Q: The target is an ANTAR domain-containing protein from Kineococcus, with this sequence: MLAVDGAVVSVAGRDAWRLPVGASDDAAAAAERWRFTVGQGPGGGDGAAEPLVVDADGLRTRWPALHDQLRRHTPFRSTVTLPLRLLLPGGATGPGVLDLHLHRERPLAPPGPGAAPLDLGPARRVAALVGAGLDATGAGATGAGAGEGHGEPDWMDAPTARARQRVWMVISMAQQVLAVERADALALLRATAYVQDRTLEDLAEDVVAGRTPLGSLRG

The starting binder is a nanobody, numbered sequentially along its chain: EVQLVESGGGLVQPGGSLRLSCAASGFTISGIYNGWFRQAPGQEREFVALISSSGGSIDYSDSARGRFTISRDNAKNTVYLQMNSLKPEDTGVYFCAAIEFTYLNPFGPPFYWGQGTQVTVSS

Co-folded model of the target and the binder:
């Protein structure tokens, strides 16, 4: 069984848009935040149905900014990205992405008979925390709690989802304050985050707190 | 025809209280996030408070924390901001916002603004 050291479950959209709804631990959450901050990473959002396995050399070659931030800020060195079907509020299923993170530089054993299968324990723990069913990947569903009497799914309030929602709020605030399109607002926020060596989530926290004025994004 | 209409603004003395209301029409606030923002004369619009669709996640700016309380009544399709211990620096136009964090929207969350209600804190 191939050890998987971290996992992130996200709701997926077109053009690599993602909303992370759960992470197995702080390191996995950081990896997702850096992926979003640099705007790079596996699973570019065109609905690929097959797992994407990327070793350390693949990350360095194809996504050098992500590779650099993962090495500097996380213990992860390789990834496996899997398509996922999520059970959403109201009982509908929707597209999702499962990011698996490994400390080892090569996520699979050398080619040959007997290659170890992936340990999905971390992914199952994340799914359980958010009440999401895992479909299409063969993992068990844990969505039994969704739709209980109150109608609101617990995963919308998960810390990882809340952190990303604050970034989307700040992007929308920047659109209004600076009178720019969403893509330009995001680019300005990413440039600011780059200069400050911070994630977009950390920057958004300062904006929400009132510590960072949005007008400074033009500076 | 989505509309957000703020009310409850006015003139109040320092240390006083006001309760702002934001009535939504053309959509339901159930399932979306709602926020309050403010803009003082000559200043940029700034965040005040945000409440999740369930009410389980609430964020405040540093200046609001401890003095303001955001709440929602999904049955009345209304969001509230209770403002206590008001200070002259709280003066400004207060805007209600709805942020539809739609996970299936390929263009990201839409953001809707109200027209604003004036709050003036002065002797």
């Amino acid at each position: 069984m191939l050890a998987v050291d971290g996992a992130v479950v996200s709701v997926a959209g077109r053009d690599a848009w993602r909303l992370p709804v759960g992470a197995s631990d702080d390191a996995a959450a950081a990896a997702e935040r850096w992926r979003f901050t640099v705007g790079q990473g596996p699973g570019g959002g065109d609905g690929a149905a097959e797992p994407l396995v990327v070793d350390a050399d693949g990350l360095r070659t194809r996504w050098p900014a992500l590779h650099d931030q993962l090495r500097r800020h996380t213990p992860f060195r390789s990834t496996v990205t899997l398509p996922l079907r999520l059970l959403l509020p109201g009982g509908a299923t929707g597209p999702g992405v499962l990011d698996l993170h490994l400390h080892r530089e090569r996520p699979l054993a050398p080619p040959g008979p007997g290659a170890a299968p992936l340990d999905l324990g971390p992914a199952r723990r994340v799914a359980a925390l958010v009440g999401a069913g895992l479909d299409a990947t063969g993992a068990g569903a844990t969505g039994a709690g969704a739709g209980e009497g109150h109608g609101e799914p617990d995963w919308m309030d998960a810390p990882t989802a809340r952190a990303r929602q604050r970034v989307w709020m700040v992007i929308s605030m920047a659109q209004q304050v600076l009178a720019v399109e969403r893509a330009d607002a995001l680019a300005l926020l990413r440039a600011t985050a780059y200069v400050q060596d911070r994630t977009l989530e950390d920057l958004a926290e300062d904006v929400v707190a009132g510590r960072t004025p949005l007008g400074s994004l033009r500076g | 025809e989505v509309q957000l209409v703020e009310s409850g603004g006015g003139l109040v003395q320092p240390g006083g209280s006001l309760r702002l209301s934001c009535a939504a029409s053309g959509f339901t606030i159930s399932g979306i996030y709602n926020g309050w923002f403010r803009q003082a004369p000559g200043q940029e619009r700034e965040f005040v408070a945000l409440i999740s669709s369930s009410g389980g996640s609430i964020d405040y700016s540093d200046s609001a924390r401890g003095r303001f309380t955001i709440s929602r009544d999904n049955a009345k399709n209304t969001v509230y901001l209770q403002m206590n211990s008001l200070k002259p620096e709280d003066t400004g136009v207060y805007f209600c916002a709805a942020i539809e964090f739609t996970y299936l929207n390929p263009f990201g969350p839409p953001f809707y603004w109200g027209q604003g209600t004036q709050v003036t804190v002065s002797s």

Every structure and every effect on binding here comes from computational prediction, and none is measured.

What happens with I99L + P106F, in the binder's CDR3?

A: I99 has no consistent contact with the target, and P106 only grazes target R14. The pair brings a predicted gain and becomes the running best. L99 lies against target M169, F106 meets target V11, R18 and L19, and the binder's neighboring F107 picks up target W17 and W168. More buried nonpolar surface is the likely reason, though neither substitution can take the credit alone.

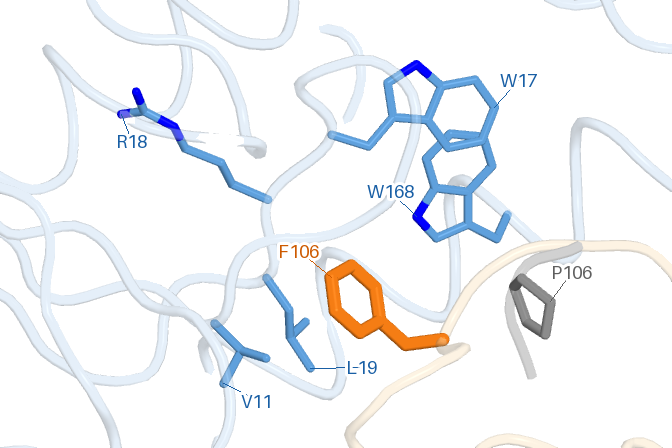
P106F near target V11, W17, R18, L19 and W168, with the old binder laid onto the new pose, the old side chain gray, the new one orange and target residues blue. Throughout, dashed lines are the polar contacts of just the one model drawn; the text follows the consensus of the predictions, so the two can differ.

Q: What about L50I in CDR2 with P109R in CDR3?

A: L50 rests on target M169, while P109 brushes target S172. Computed binding goes down sharply with L50I + P109R. I50 still reaches M169, but R109 finds no stable partner. Trading a rigid proline for an unpaired charge may unsettle the loop, although isoleucine's different branching could also contribute.

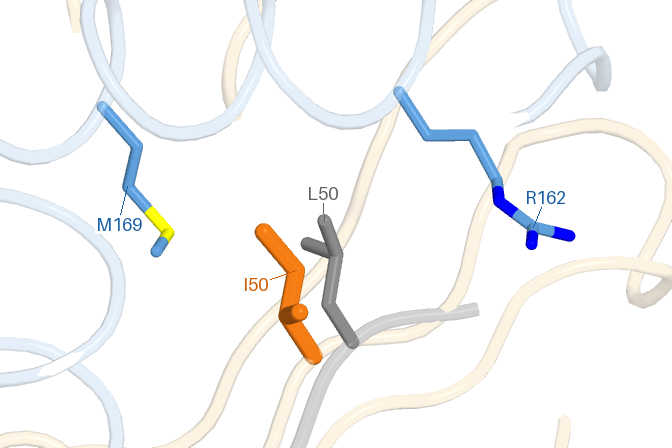
L50I beside target R162 and M169.

Q: How does S52N + L104Y fare?

A: In CDR2, S52 hydrogen-bonds to target D157, and in CDR3, L104 skims target L88 and P95. The result is a predicted loss. N52 keeps the bond to D157, and Y104 makes only glancing contact with L88. Such similar contacts do not explain the loss.

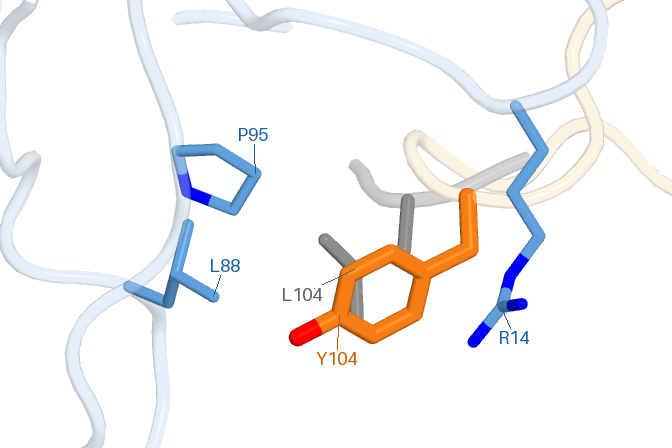
L104Y with target R14, L88 and P95.

Q: And F101Q, in CDR3?

A: The phenylalanine sits against Q165 and W168 on a target helix. Replacing it gives a large predicted loss. No reliable pose emerges for this candidate, so the glutamine's contacts are uncertain. A flexible, polar amide is plausibly a poor substitute for a ring lying against tryptophan.

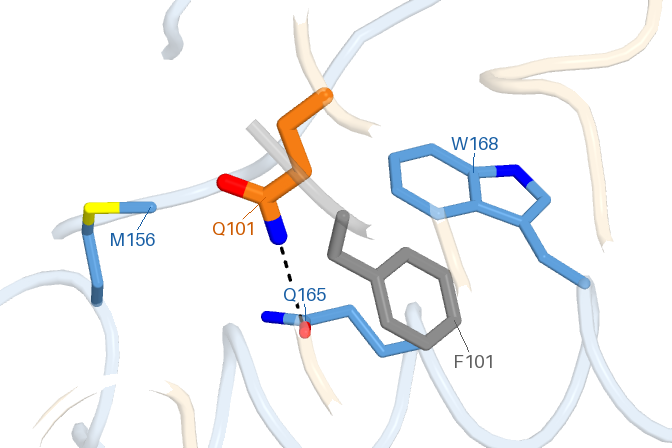
F101Q with target M156, Q165 and W168.

Q: What does S53H do in CDR2?

A: S53 is only just in contact with target E152. With histidine, computed binding goes up, and S53H joins I99L + P106F in the running best. H53 rests against E152, and binder F111 adds a contact with target M173. The larger side chain probably spans a gap that serine leaves open.

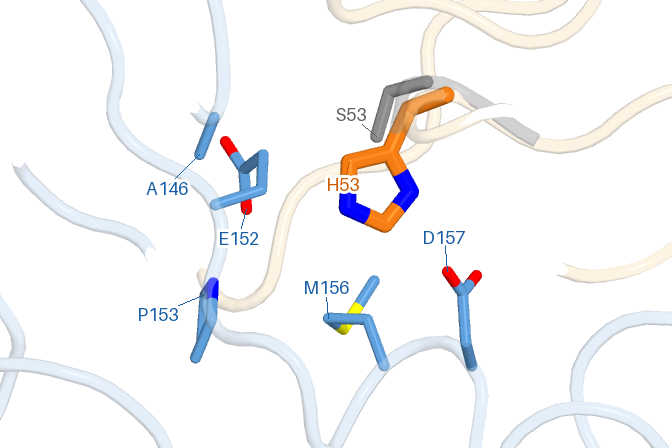
S53H among target A146, E152, P153, M156 and D157.

Q: Staying in CDR2, what comes of D59P?

A: D59 forms salt bridges with target R162 and R166. This candidate shows a large predicted loss. P59 has no lasting target contact, and binder Y33 loses its contact with R162. Removing the charge that pairs with two arginines is the likely cost, and proline may also distort the backbone.

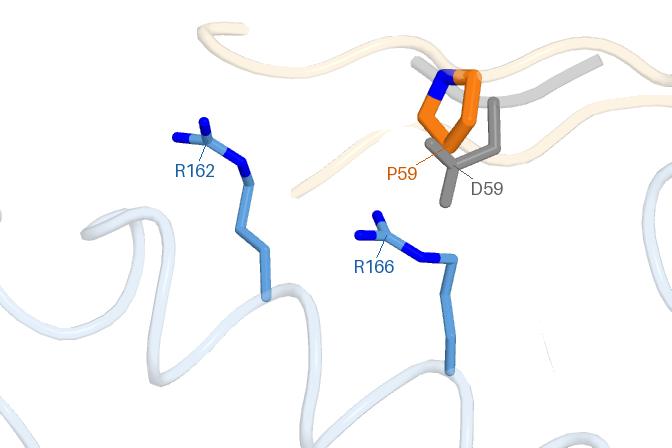
D59P beside target R162 and R166.

Q: How about T102N in CDR3?

A: T102 leans on target E152. Computed binding goes down with asparagine, which merely brushes target M156. Binder Y103 also loses its contact with target W155, and binder W113 its hydrogen bond to target Q176. Threonine's branched side chain may help position this stretch of the loop.

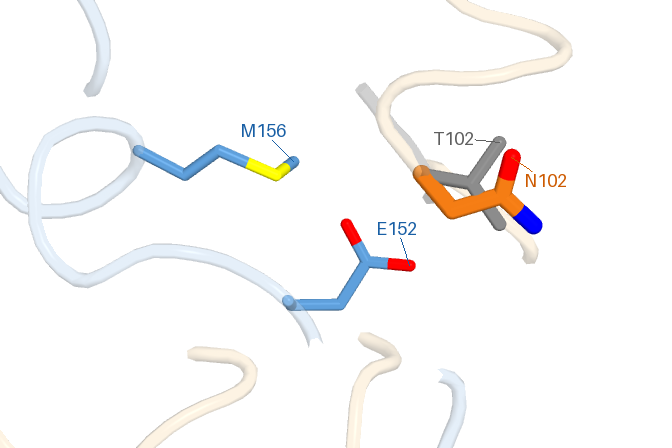
T102N near target E152 and M156.

Q: And next door, Y103V?

A: Y103 touches target L88, P89, P153 and W155, and its backbone hydrogen-bonds to target E152. Valine brings a predicted loss. It retains L88 and W155 but gives up the rest, and binder T102 comes away from E152. Valine seems too short to cover the surface that the aromatic ring spans.

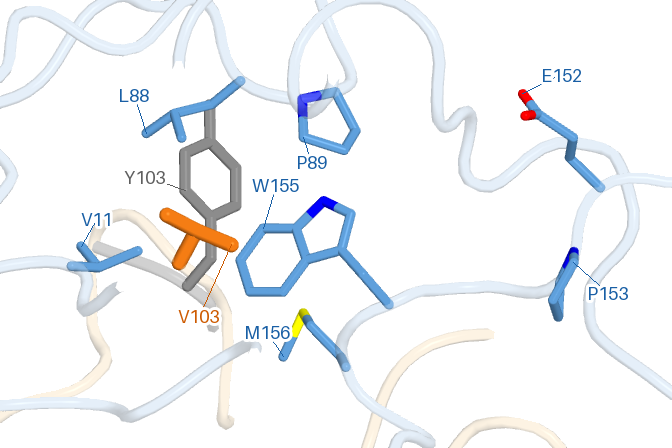
Y103V among target V11, L88, P89, E152, P153, W155 and M156.

Q: What is the prediction for F101D?

A: In the running best, F101 contacts target Q165, W168 and M169. Computed binding drops steeply. D101 only grazes target M156, and binder D59 loses its salt bridge to target R162. A short, charged side chain probably leaves this largely nonpolar patch uncovered and is costly to shield from water.

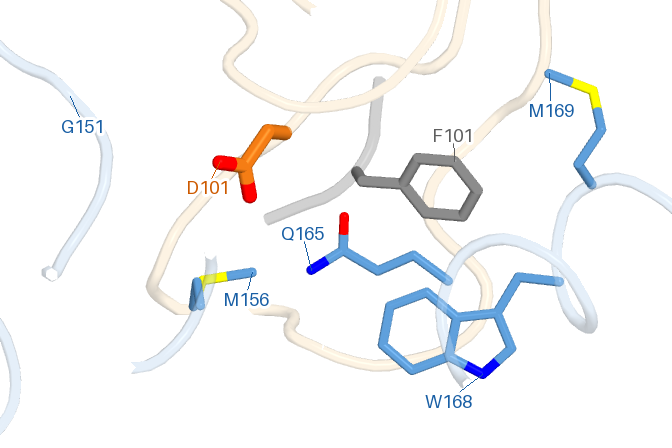
F101D with target G151, M156, Q165, W168 and M169.

Q: What about S52D + F101L?

A: S52 has its hydrogen bond to target D157, and F101 lies on target Q165, W168 and M169. Together the substitutions produce a large predicted loss. D52 forms a salt bridge with target R162, while L101 keeps Q165 and W168 but misses M169. Framework residue E44 also loses contacts with target P213 and L214. Leucine may fill the site less well than a flat ring, or D52 may be repelled by D157; this candidate cannot separate the two.

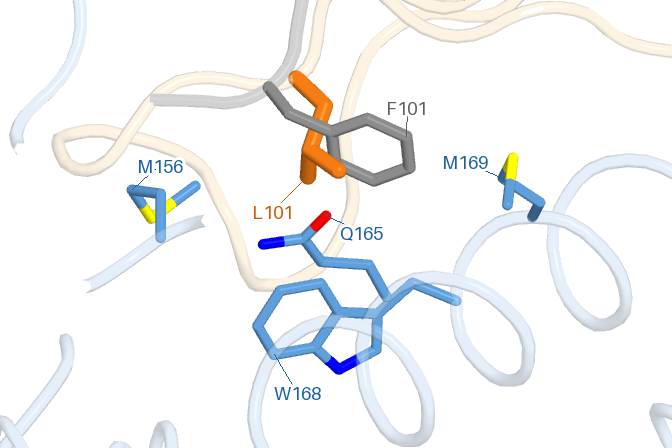
F101L with target M156, Q165, W168 and M169.

Q: How does S57Y, in CDR2, turn out?

A: S57 both touches and hydrogen-bonds to target R162. Computed binding goes down a long way. Y57 still touches R162 and now hydrogen-bonds to target R166, but binder S52 loses its bond to target D157, and binder D59 its salt bridge to R162. The bulky ring appears to disrupt a polar network that accommodates serine.

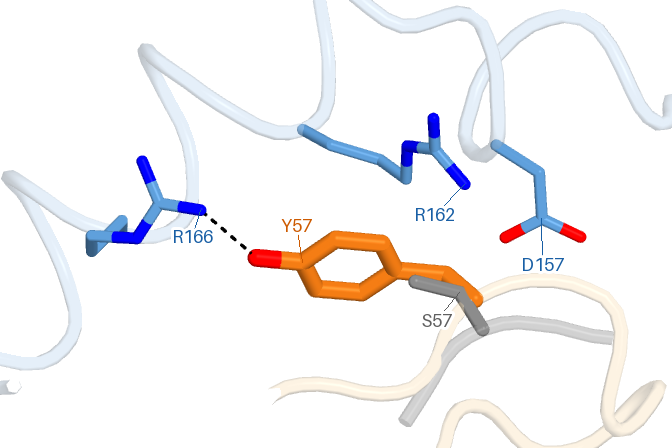
S57Y near target D157, R162 and R166.

Q: What happens with F101H?

A: This replaces the ring on target Q165, W168 and M169 with a smaller, more polar one. The predicted loss is large. The pose shifts, H101 settles against target M156, and the salt bridge from binder D59 to target R162 disappears. Taken with the other substitutions here, this suggests that the site favors phenylalanine's size and hydrophobicity, and that aromaticity alone is insufficient.

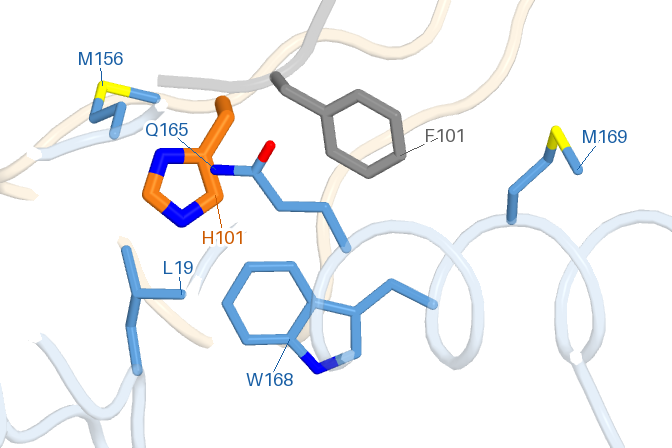
F101H with target L19, M156, Q165, W168 and M169.

Q: And F106Y + F107Y, further along CDR3?

A: F106 contacts target R18 and L19, and F107 contacts target G13, R14, W17 and W168. Computed binding is about unchanged, so the running best keeps both phenylalanines. In a shifted pose, Y106 makes a backbone-to-backbone hydrogen bond with target R14 and touches target P95. Y107 lies against R14, with its backbone bonded to target R182. The new contacts seem to roughly offset the lost ones.

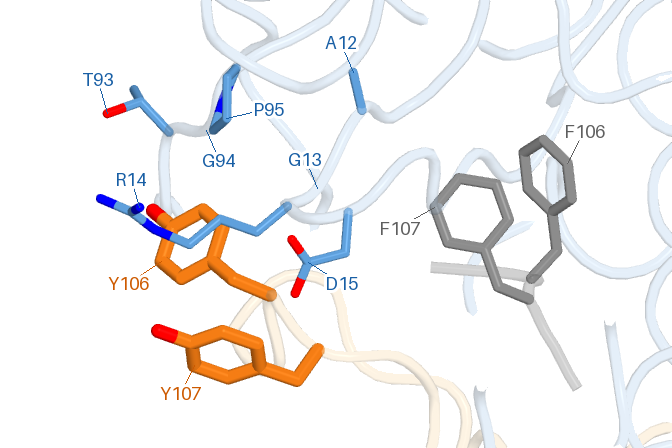
F106Y + F107Y near target A12, G13, R14, D15 and P95, with the old binder laid onto the new pose.

Q: What does G108Y do in the same loop?

A: G108 has only faint contact with target W168 and S172. Tyrosine gives a predicted gain and is carried into the running best. Y108 lies against target W17, W168, R182 and A183, and its backbone hydrogen-bonds to R182. Other contacts rearrange, with binder F47 gaining target V170 and binder H53 leaving target E152. The ring probably fills space between the target's strand and helices that glycine cannot occupy.

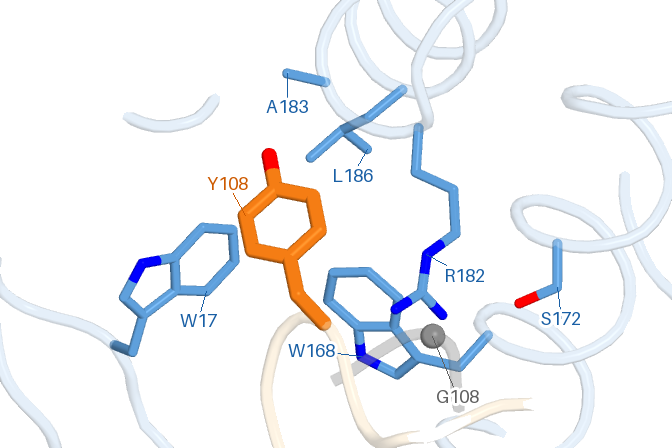
G108Y among target W17, W168, S172, R182, A183 and L186.

Q: From there, how does F106R compare?

A: F106 now covers V11, A12, G13, W17, R18 and L19 on the target's strands, and its backbone hydrogen-bonds to target W168. Arginine sends computed binding far down. R106 instead touches target R14 and P95, with a backbone-to-backbone hydrogen bond to R14. Its charge is probably ill suited to the mostly nonpolar patch, which also has target arginines close by.

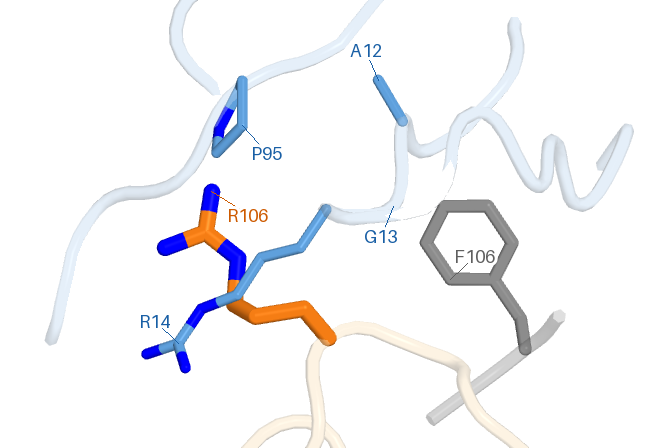
F106R near target A12, G13, R14 and P95, with the old binder laid onto the new pose.

Q: And the opposite charge, F106E?

A: The starting point is the same phenylalanine, spread across the target's strands. Again there is a large predicted loss. The pose shifts, E106 scarcely reaches target R14, and framework residues R45 and F47 lose target Q176 and V170, respectively. Since both charges fare poorly, the site likely prefers a large, uncharged ring.

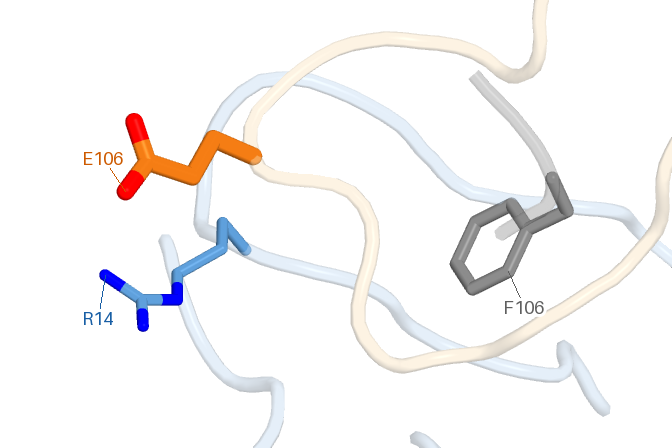
F106E beside target R14, with the old binder laid onto the new pose.

Q: What about F107V?

A: F107 rests on target R14, W17 and W168. Computed binding stays roughly level, and the running best retains F107. V107 keeps R14 and W17 but not W168, while binder Y108 loses W17. With Y108 present, a smaller nonpolar side chain seems sufficient here.

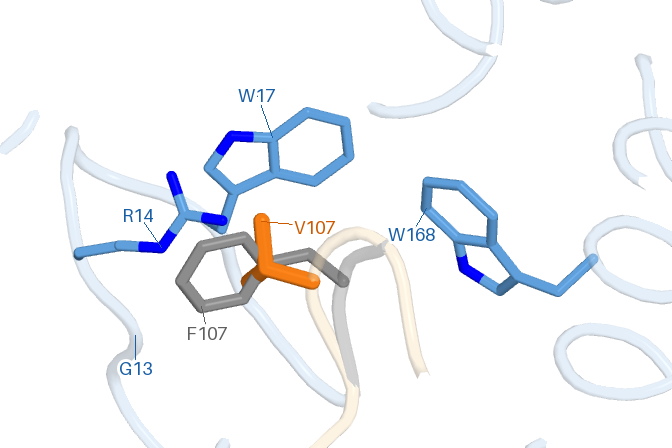
F107V with target G13, R14, W17 and W168.

Q: Which candidate is best overall?

A: It is I99L + P106F + S53H + G108Y, with a large predicted gain over the start and a confidently modelled interface. Its sequence is: EVQLVESGGGLVQPGGSLRLSCAASGFTISGIYNGWFRQAPGQEREFVALISHSGGSIDYSDSARGRFTISRDNAKNTVYLQMNSLKPEDTGVYFCAALEFTYLNFFYPPFYWGQGTQVTVSS

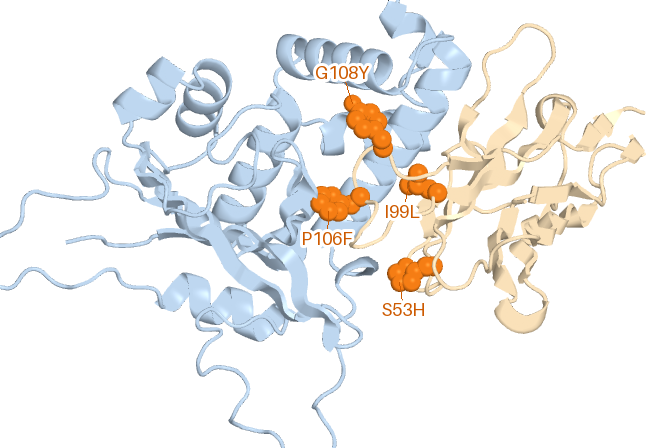
The whole final complex, with the target pale blue, the binder pale orange and side chains that differ from the start as orange spheres.

Q: So what does this target want from a binder?

A: The predictions favor a CDR3 rich in large, uncharged side chains around target W168 and the adjoining strands. That means phenylalanine at binder position 101 against the helix, an aromatic ring at 106 over target V11 and L19, tyrosine at 103 by target W155, and tyrosine at 108 among target W17, W168 and R182. Binder L99 adds nonpolar contact with target M169, though its own contribution is not isolated. Position 107 is more tolerant, accepting valine.

In CDR2, they favor polar partners: histidine at 53, which ends up by target D154 and M156, a small serine at 57 by target R162, and aspartate at 59 facing target R166. Framework F37 and F47 cover target M173, and binder D62 pairs with target R211, but no candidate tests those positions.

The predictions disfavor charge at binder positions 101 and 106, smaller or more polar replacements for F101, valine at 103, asparagine at 102, a bulky ring at 57 and proline in place of the acid at 59.